# Nanobody variants against a DUF1934 protein

The target is a DUF1934 domain-containing protein from Bacillota.

Target sequence: MRKEVLVTVRGTQTNDFGEQDTIELVTMGSYYLKNSSYYIVYNETELSGMEGTVTSVKAEADKVTVNRMGTSEMKHVFEEGVPDEGSYVTPFGQLFTSVFPRKVEVDLTDVGGSINLEYELALDRQRIGYNELCITVKEV

Starting nanobody, numbered sequentially along the chain: QLQLVESGGGLVQAGGSLRLSCTASGSHILEGWFRQGPGKEREFVAYIIVASGTTYYADSVKGRFTISRDNAKNTLYLQMNSLKSEDTAVYYCAAIEFGFVIATVWGKGTRVTVSS

Co-folded model of the target and the binder:
């Protein structure tokens, strides 16, 4: 059964000089269980610059897949200790990206919960920072 | 939350110079400039990788334009020298936001007119 939920996505980036920046996005989305995986699905808006993109977050017990479809396309798999390589098509061109997950915690039930990810990100093989990502889902 | 505000556009004679500014807040991987001339599609001009300061330029502007960033002021610049009439366009600041969701953010644009 698909449920309407409030999705909060909080991200914190720390660069190599220890400087931090935090971003929080709050949106409405859909939440459901399929084949033992929880799915969080929401539409991107003008605020994110990706209007026309649907973001799907698939959460397994120890693996999270973020898939963006539509006007922006990307896919990354977060599994502790498993590097993941991808490409993002942007107006600046295609970017080669690498994700190095250090922490993948999934605490989800039929009524919601949270996903916590920590990972390093590289662009064209150049390390650019350490990211912490918390996705929270609440029934409305 | 995510906001890019351009300034510095105007009318300039061919051969002249102009400096564009973009106030850019937030966690960005890349910041850059695009332009759209009359009757043309929006085209890439230059970008800078925020973490390293590495720069990239379109062939049409190499040697004439310089992109830079003042990290203390969160301000992106485009120094445009040796301007030509074909540089006439609306110039847009753009960024790729870094974090859990990589998104492209656009400014509203600033007009540059190069007269002969």
């Amino acid at each position: 059964m698909r449920k309407e939920v409030l999705v909060t996505v909080r991200g914190t980036q720390t660069n190599d000089f220890g400087e931090q920046d935090t971003i929080e996005l709050v949106t409405m989305g859909s939440y459901y269980l399929k084949n033992s995986s929880y799915y969080i699905v929401y539409n991107e808006t003008e605020l994110s610059g990706m209007e026309g993109t649907v973001t799907s977050v698939k959460a397994e017990a120890d693996k999270v897949t973020v898939n963006r479809m539509g006007t922006s396309e990307m896919k990354h798999v977060f599994e502790e200790g498993v590097p993941d390589e991808g490409s993002y098509v942007t107006p600046f061109g295609q970017l080669f990206t690498s994700v190095f997950p250090r922490k993948v915690e999934v605490d989800l039930t039929d009524v919601g919960g949270s996903i916590n990810l920590e990972y390093e990100l590289a662009l064209d093989r150049q390390r650019i920072g350490y990211n912490e990502l918390c996705i929270t889902v609440k029934e409305v | 939350q995510l906001q890019l505000v351009e300034s510095g556009g105007g009318l300039v004679q061919a051969g002249g110079s102009l400096r564009l500014s973009c106030t850019a807040s937030g966690s960005h991987i890349l910041e850059g400039w695009f332009r759209q001339g009359p009757g043309k599609e929006r085209e890439f001009v230059a970008y800078i990788i925020v973490a390293s300061g590495t720069t990239y330029y379109a062939d049409s502007v190499k040697g004439r334009f310089t992109i830079s960033r003042d990290n203390a002021k969160n301000t992106l610049y485009l120094q445009m020298n040796s301007l030509k009439s074909e540089d006439t366009a609306v110039y847009y600041c753009a960024a790729i936001e870094f974090g859990f969701v990589i998104a492209t953010v656009w400014g509203k644009g600033t007009r540059v007119t190069v007269s002969s």

All structures and binding outcomes here are computed predictions, and none has been measured.

## CDR3 and its base

Does A103G, late in the nanobody's CDR3 loop, improve on the start?

It comes out far ahead in the prediction and becomes the parent sequence, on which the next step builds. A103 rests against target S48, whereas G103 forms a backbone-to-backbone hydrogen bond with it. Nearby, binder F100 gains a backbone hydrogen bond to target R68. Removing the methyl group probably lets the two main chains approach more closely.

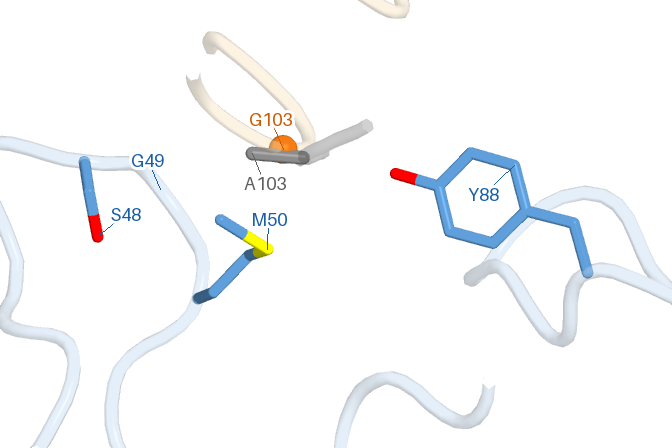
A103G, with the old side chain gray, the new residue orange, and target S48, G49, M50 and Y88 blue. In every panel, a dashed line is a polar contact in that particular model; the text counts only contacts that most of the models share.

What happens with F100Y+G103E, both in CDR3?

This pair falls far behind the parent sequence. The pose shifts, and Y100 leaves target M74 and L121 for residues including V9, I23 and L133. E103 lies against target G49 without the backbone bond to S48. Losing that bond may matter, but the mutations cannot be judged separately.

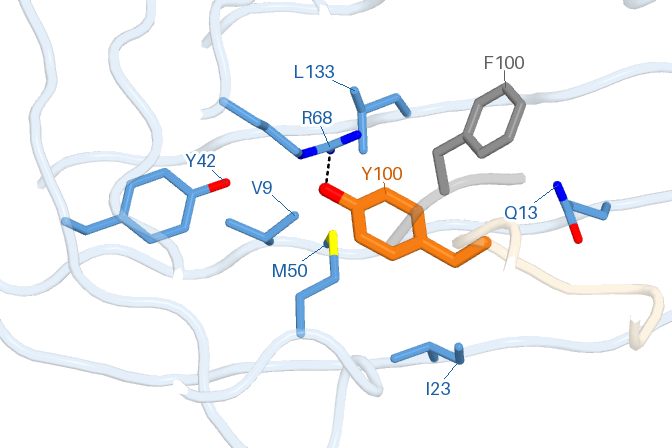
F100Y among target V9, I23, M50, R68 and L133.

How does E97Q, which removes a charge from CDR3, compare?

It comes out about level and is not kept. E97 leans on target I23, while Q97 only grazes Q13, D21 and I23. The negative charge appears dispensable.

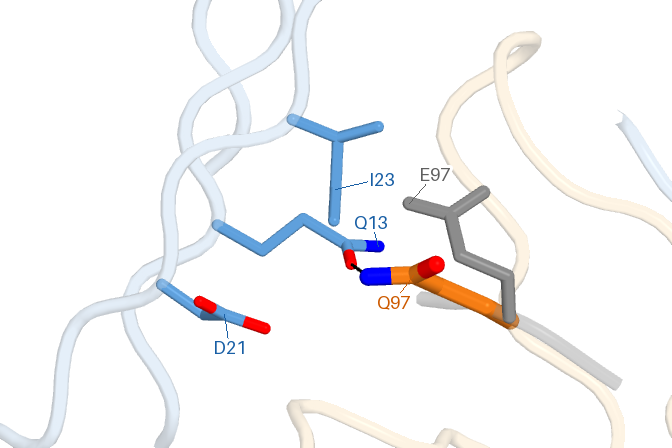
E97Q beside target Q13, D21 and I23.

What follows from L30E+A95E, in CDR1 and at the base of CDR3?

The prediction puts it far behind, with no reliable placement on the target. In the parent sequence, L30 sits against target F92 and L95, and A95 brushes F92. Burying carboxylates by this nonpolar patch is probably costly, though either mutation could be responsible.

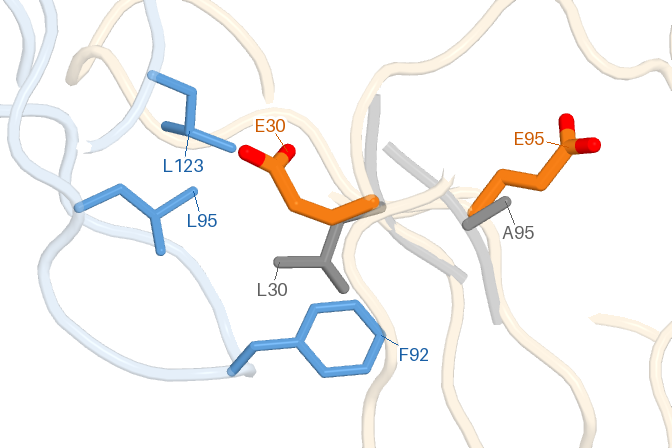
L30E+A95E laid onto the earlier design's pose, with target F92, L95 and L123.

## Side chains across the binding loops

Does A51E in CDR2 make a difference?

The variant roughly ties with the parent sequence, so alanine stays. A51 hardly reaches target I128, and E51 lies near the similarly charged target D16. Surrounding water may soften any repulsion.

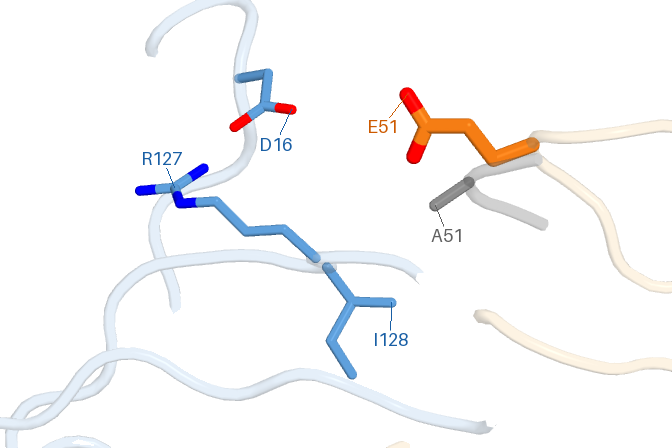
A51E with target D16, R127 and I128.

And I102L, which moves a side-chain branch in CDR3?

This step also finishes about even and is set aside. L102 keeps the contacts with target I23 and S48 but loses L25, and a few neighboring contacts disappear too. Either hydrophobic shape seems acceptable.

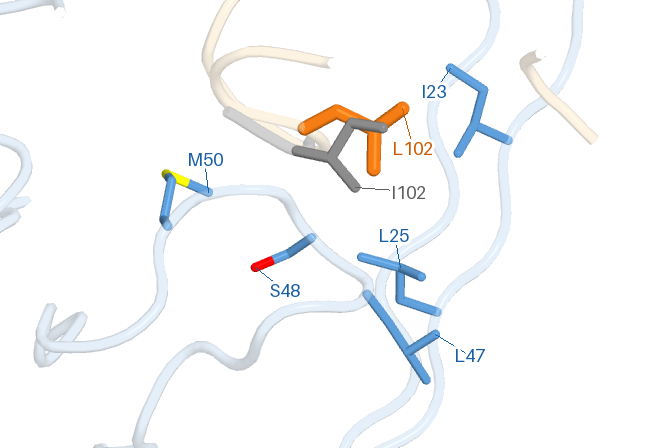
I102L near target I23, L25 and S48.

Where does S27H in CDR1 leave the design?

It comes out ahead in the prediction and joins the parent sequence. Like serine, H27 hydrogen-bonds to target D21 through both backbone and side chain, but it also lies against E19. The added reach over this acidic patch may explain the gain.

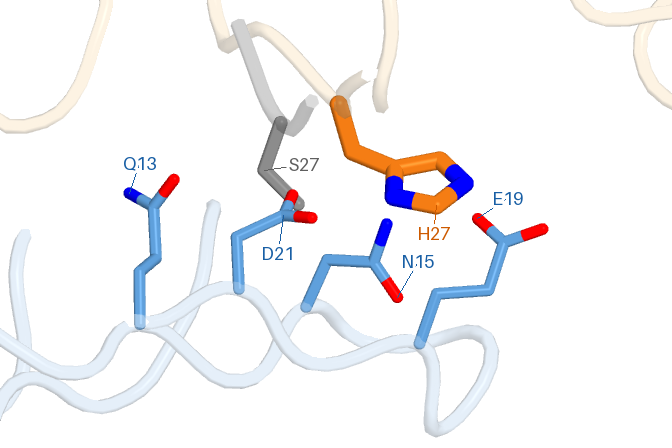
S27H alongside target Q13, N15, E19 and D21.

What does F98T, which removes a ring from CDR3, do?

Predicted binding is about unchanged, and F98 is retained. Both residues touch target Q13, suggesting that the contact needs no aromatic ring.

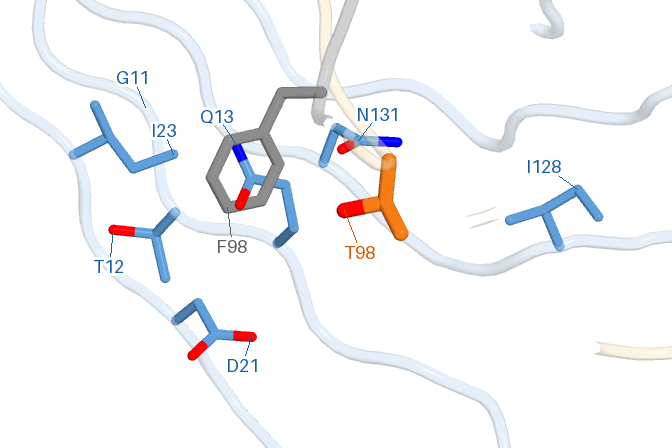
F98T with target Q13 and neighbors including G11, T12 and N131.

How does F100V, another ring removal in CDR3, fare?

This one lands behind the parent sequence. V100 keeps the backbone hydrogen bond to target R68 and still touches M74 and Y119, but no longer reaches H76, F78 or V99. Valine is probably too short to fill this largely hydrophobic pocket.

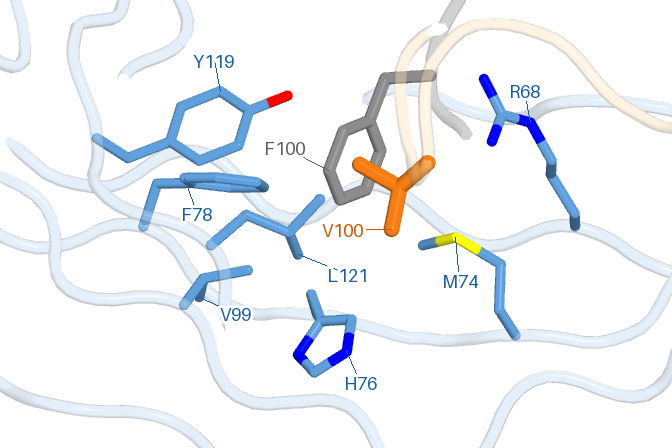
F100V amid target R68, M74, H76, F78, V99 and Y119.

Back in CDR1, what is the effect of H27T?

It draws about level, and histidine remains. T27 still hydrogen-bonds to target D21, loses the backbone bond, and touches Q20 in place of E19. More than one polar residue seems to suit this spot, so the E19 contact itself looks optional.

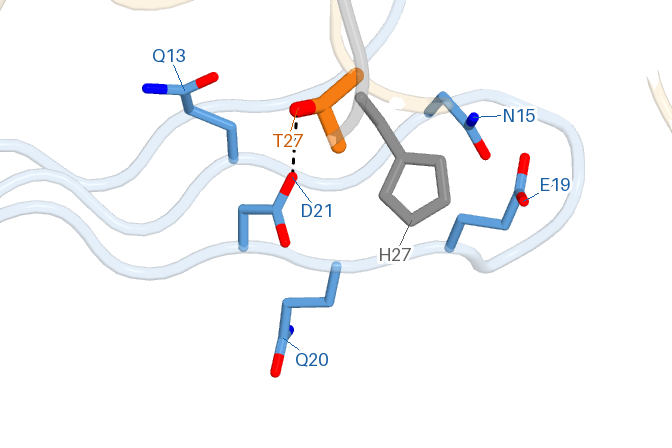
H27T next to target E19, Q20 and D21.

What comes of G26K+V101I, in CDR1 and CDR3?

Together they come out behind. Where G26 only skims target D21, K26 forms a salt bridge with it and a hydrogen bond to Q13. However, binder H27 loses its bonds to D21 and makes backbone bonds to target N15 and E19. I101 keeps target I23 but exchanges V9 and L25 for G11 and L133. Competition for D21 or the extra bulk at 101 could be the cause.

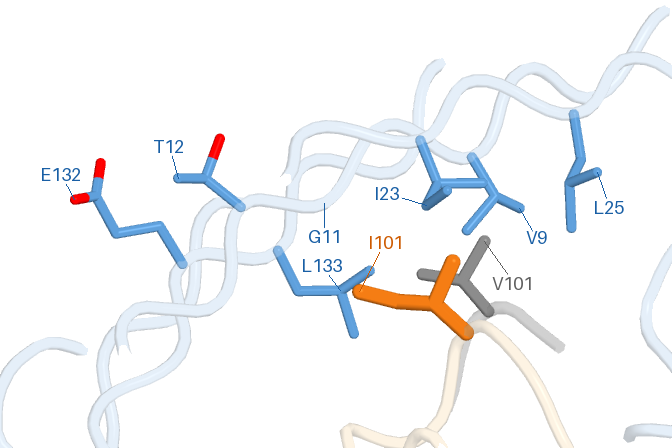
V101I among target V9, G11, I23, L25 and L133.

## CDR2 and the length of CDR3

Does S52G in CDR2 move the prediction?

It ends up neither clearly ahead nor behind, so serine stays. The hydrogen bond from S52 to target Q126 gives way to a faint contact, suggesting that this bond contributes little.

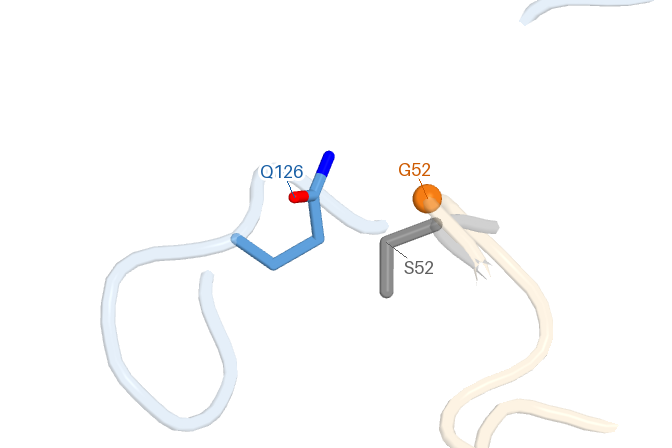
S52G beside target Q126.

What about T104I, near the end of CDR3?

It trails the parent sequence by a wide margin. Both residues rest on target P91, but the backbone hydrogen bond moves from target G49 to S48. Binder F100 loses target Y119, and V101 loses V9 and I23. Replacing the hydroxyl with a larger, nonpolar group may pull the loop out of alignment.

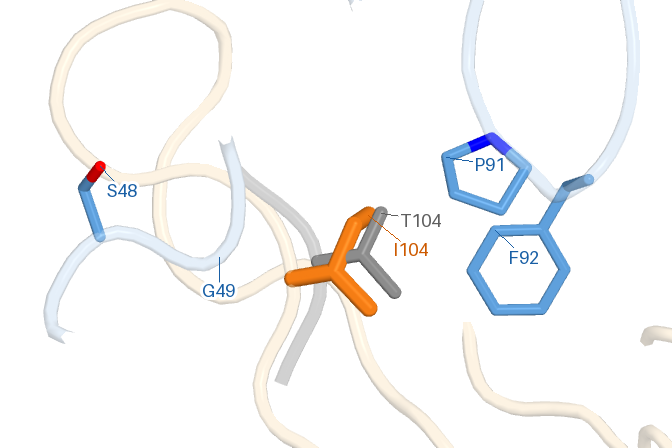
T104I with target S48, G49, P91 and F92.

How does A95L, at the base of CDR3, turn out?

The prediction places it behind. A95 lightly touches target F92, whereas L95 makes no consistent target contact. The contacts do not really explain the loss, though crowding within the nanobody is possible.

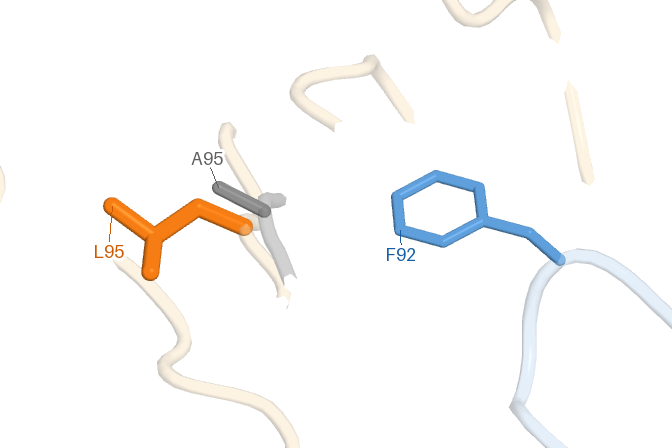
A95L near target F92.

Where does F98N+G99P, in the middle of CDR3, stand?

It comes out far ahead, and both mutations enter the parent sequence. N98 only brushes target Q13, where F98 made firmer contact. G99 scarcely met target Y88, but P99 nestles against Y88 and L121 and accepts a backbone hydrogen bond from R68. Binder E97 and T54 gain hydrogen bonds to target Q13 and Q126, respectively. Proline may stiffen the loop while adding nonpolar contact, but neither mutation is tested alone.

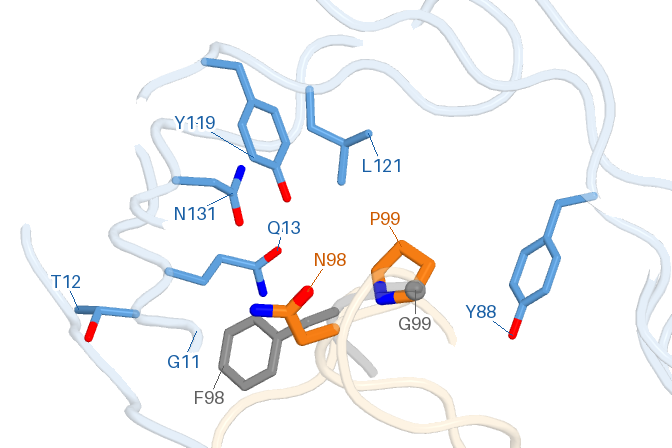
F98N+G99P with target Q13, Y88, Y119 and L121.

What is the result of I49R in CDR2?

It drops far behind and is discarded. I49 lies against target D124, and R49 adds a salt bridge to it. Yet binder F44 loses contact with target F92, and T54 loses its bond to Q126. Accommodating the long, charged side chain may cost more than the ion pair returns.

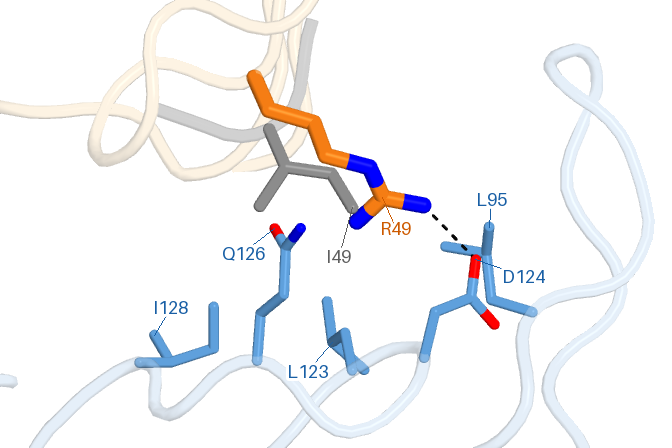
I49R beside target L123, D124, Q126 and I128.

## The whole interface

The best design overall carries S27H+F98N+G99P+A103G. It comes out far ahead of the start, with a confidently predicted interface.

Final sequence: QLQLVESGGGLVQAGGSLRLSCTASGHHILEGWFRQGPGKEREFVAYIIVASGTTYYADSVKGRFTISRDNAKNTLYLQMNSLKSEDTAVYYCAAIENPFVIGTVWGKGTRVTVSS

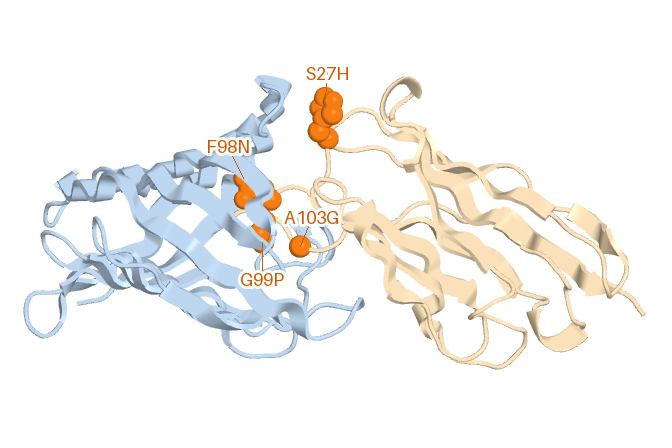
The final complex, with the target pale blue, the binder pale orange, and side chains that differ from the start as orange spheres.

The predictions favor a CDR3 that combines backbone hydrogen bonds with hydrophobic packing. Binder P99 and F100 bond to target R68, and the large ring of F100 occupies the pocket around target M74, H76, F78, V99 and Y119. Aliphatic residues at binder 101 and 102 cover target I23, while glycine at 103 pairs with the backbone of target S48. Threonine is preferred to isoleucine at 104.

Around target P91 and F92, the modelled interface uses nonpolar and aromatic binder residues: L30, F34, F44, Y47, I96 and W106. At the acidic patch around target D21, histidine or threonine suits binder position 27. Binder positions 51, 52, 97 and 98 tolerate the single mutations tried.

The predictions argue against shrinking binder F100, enlarging A95 or T104, and putting arginine at 49. Glutamate at 30, 95 or 103 is also suspect, though each appears only alongside another mutation. They favor preserving the hydrophobic fit and backbone pairing over adding a salt bridge that disturbs neighboring contacts.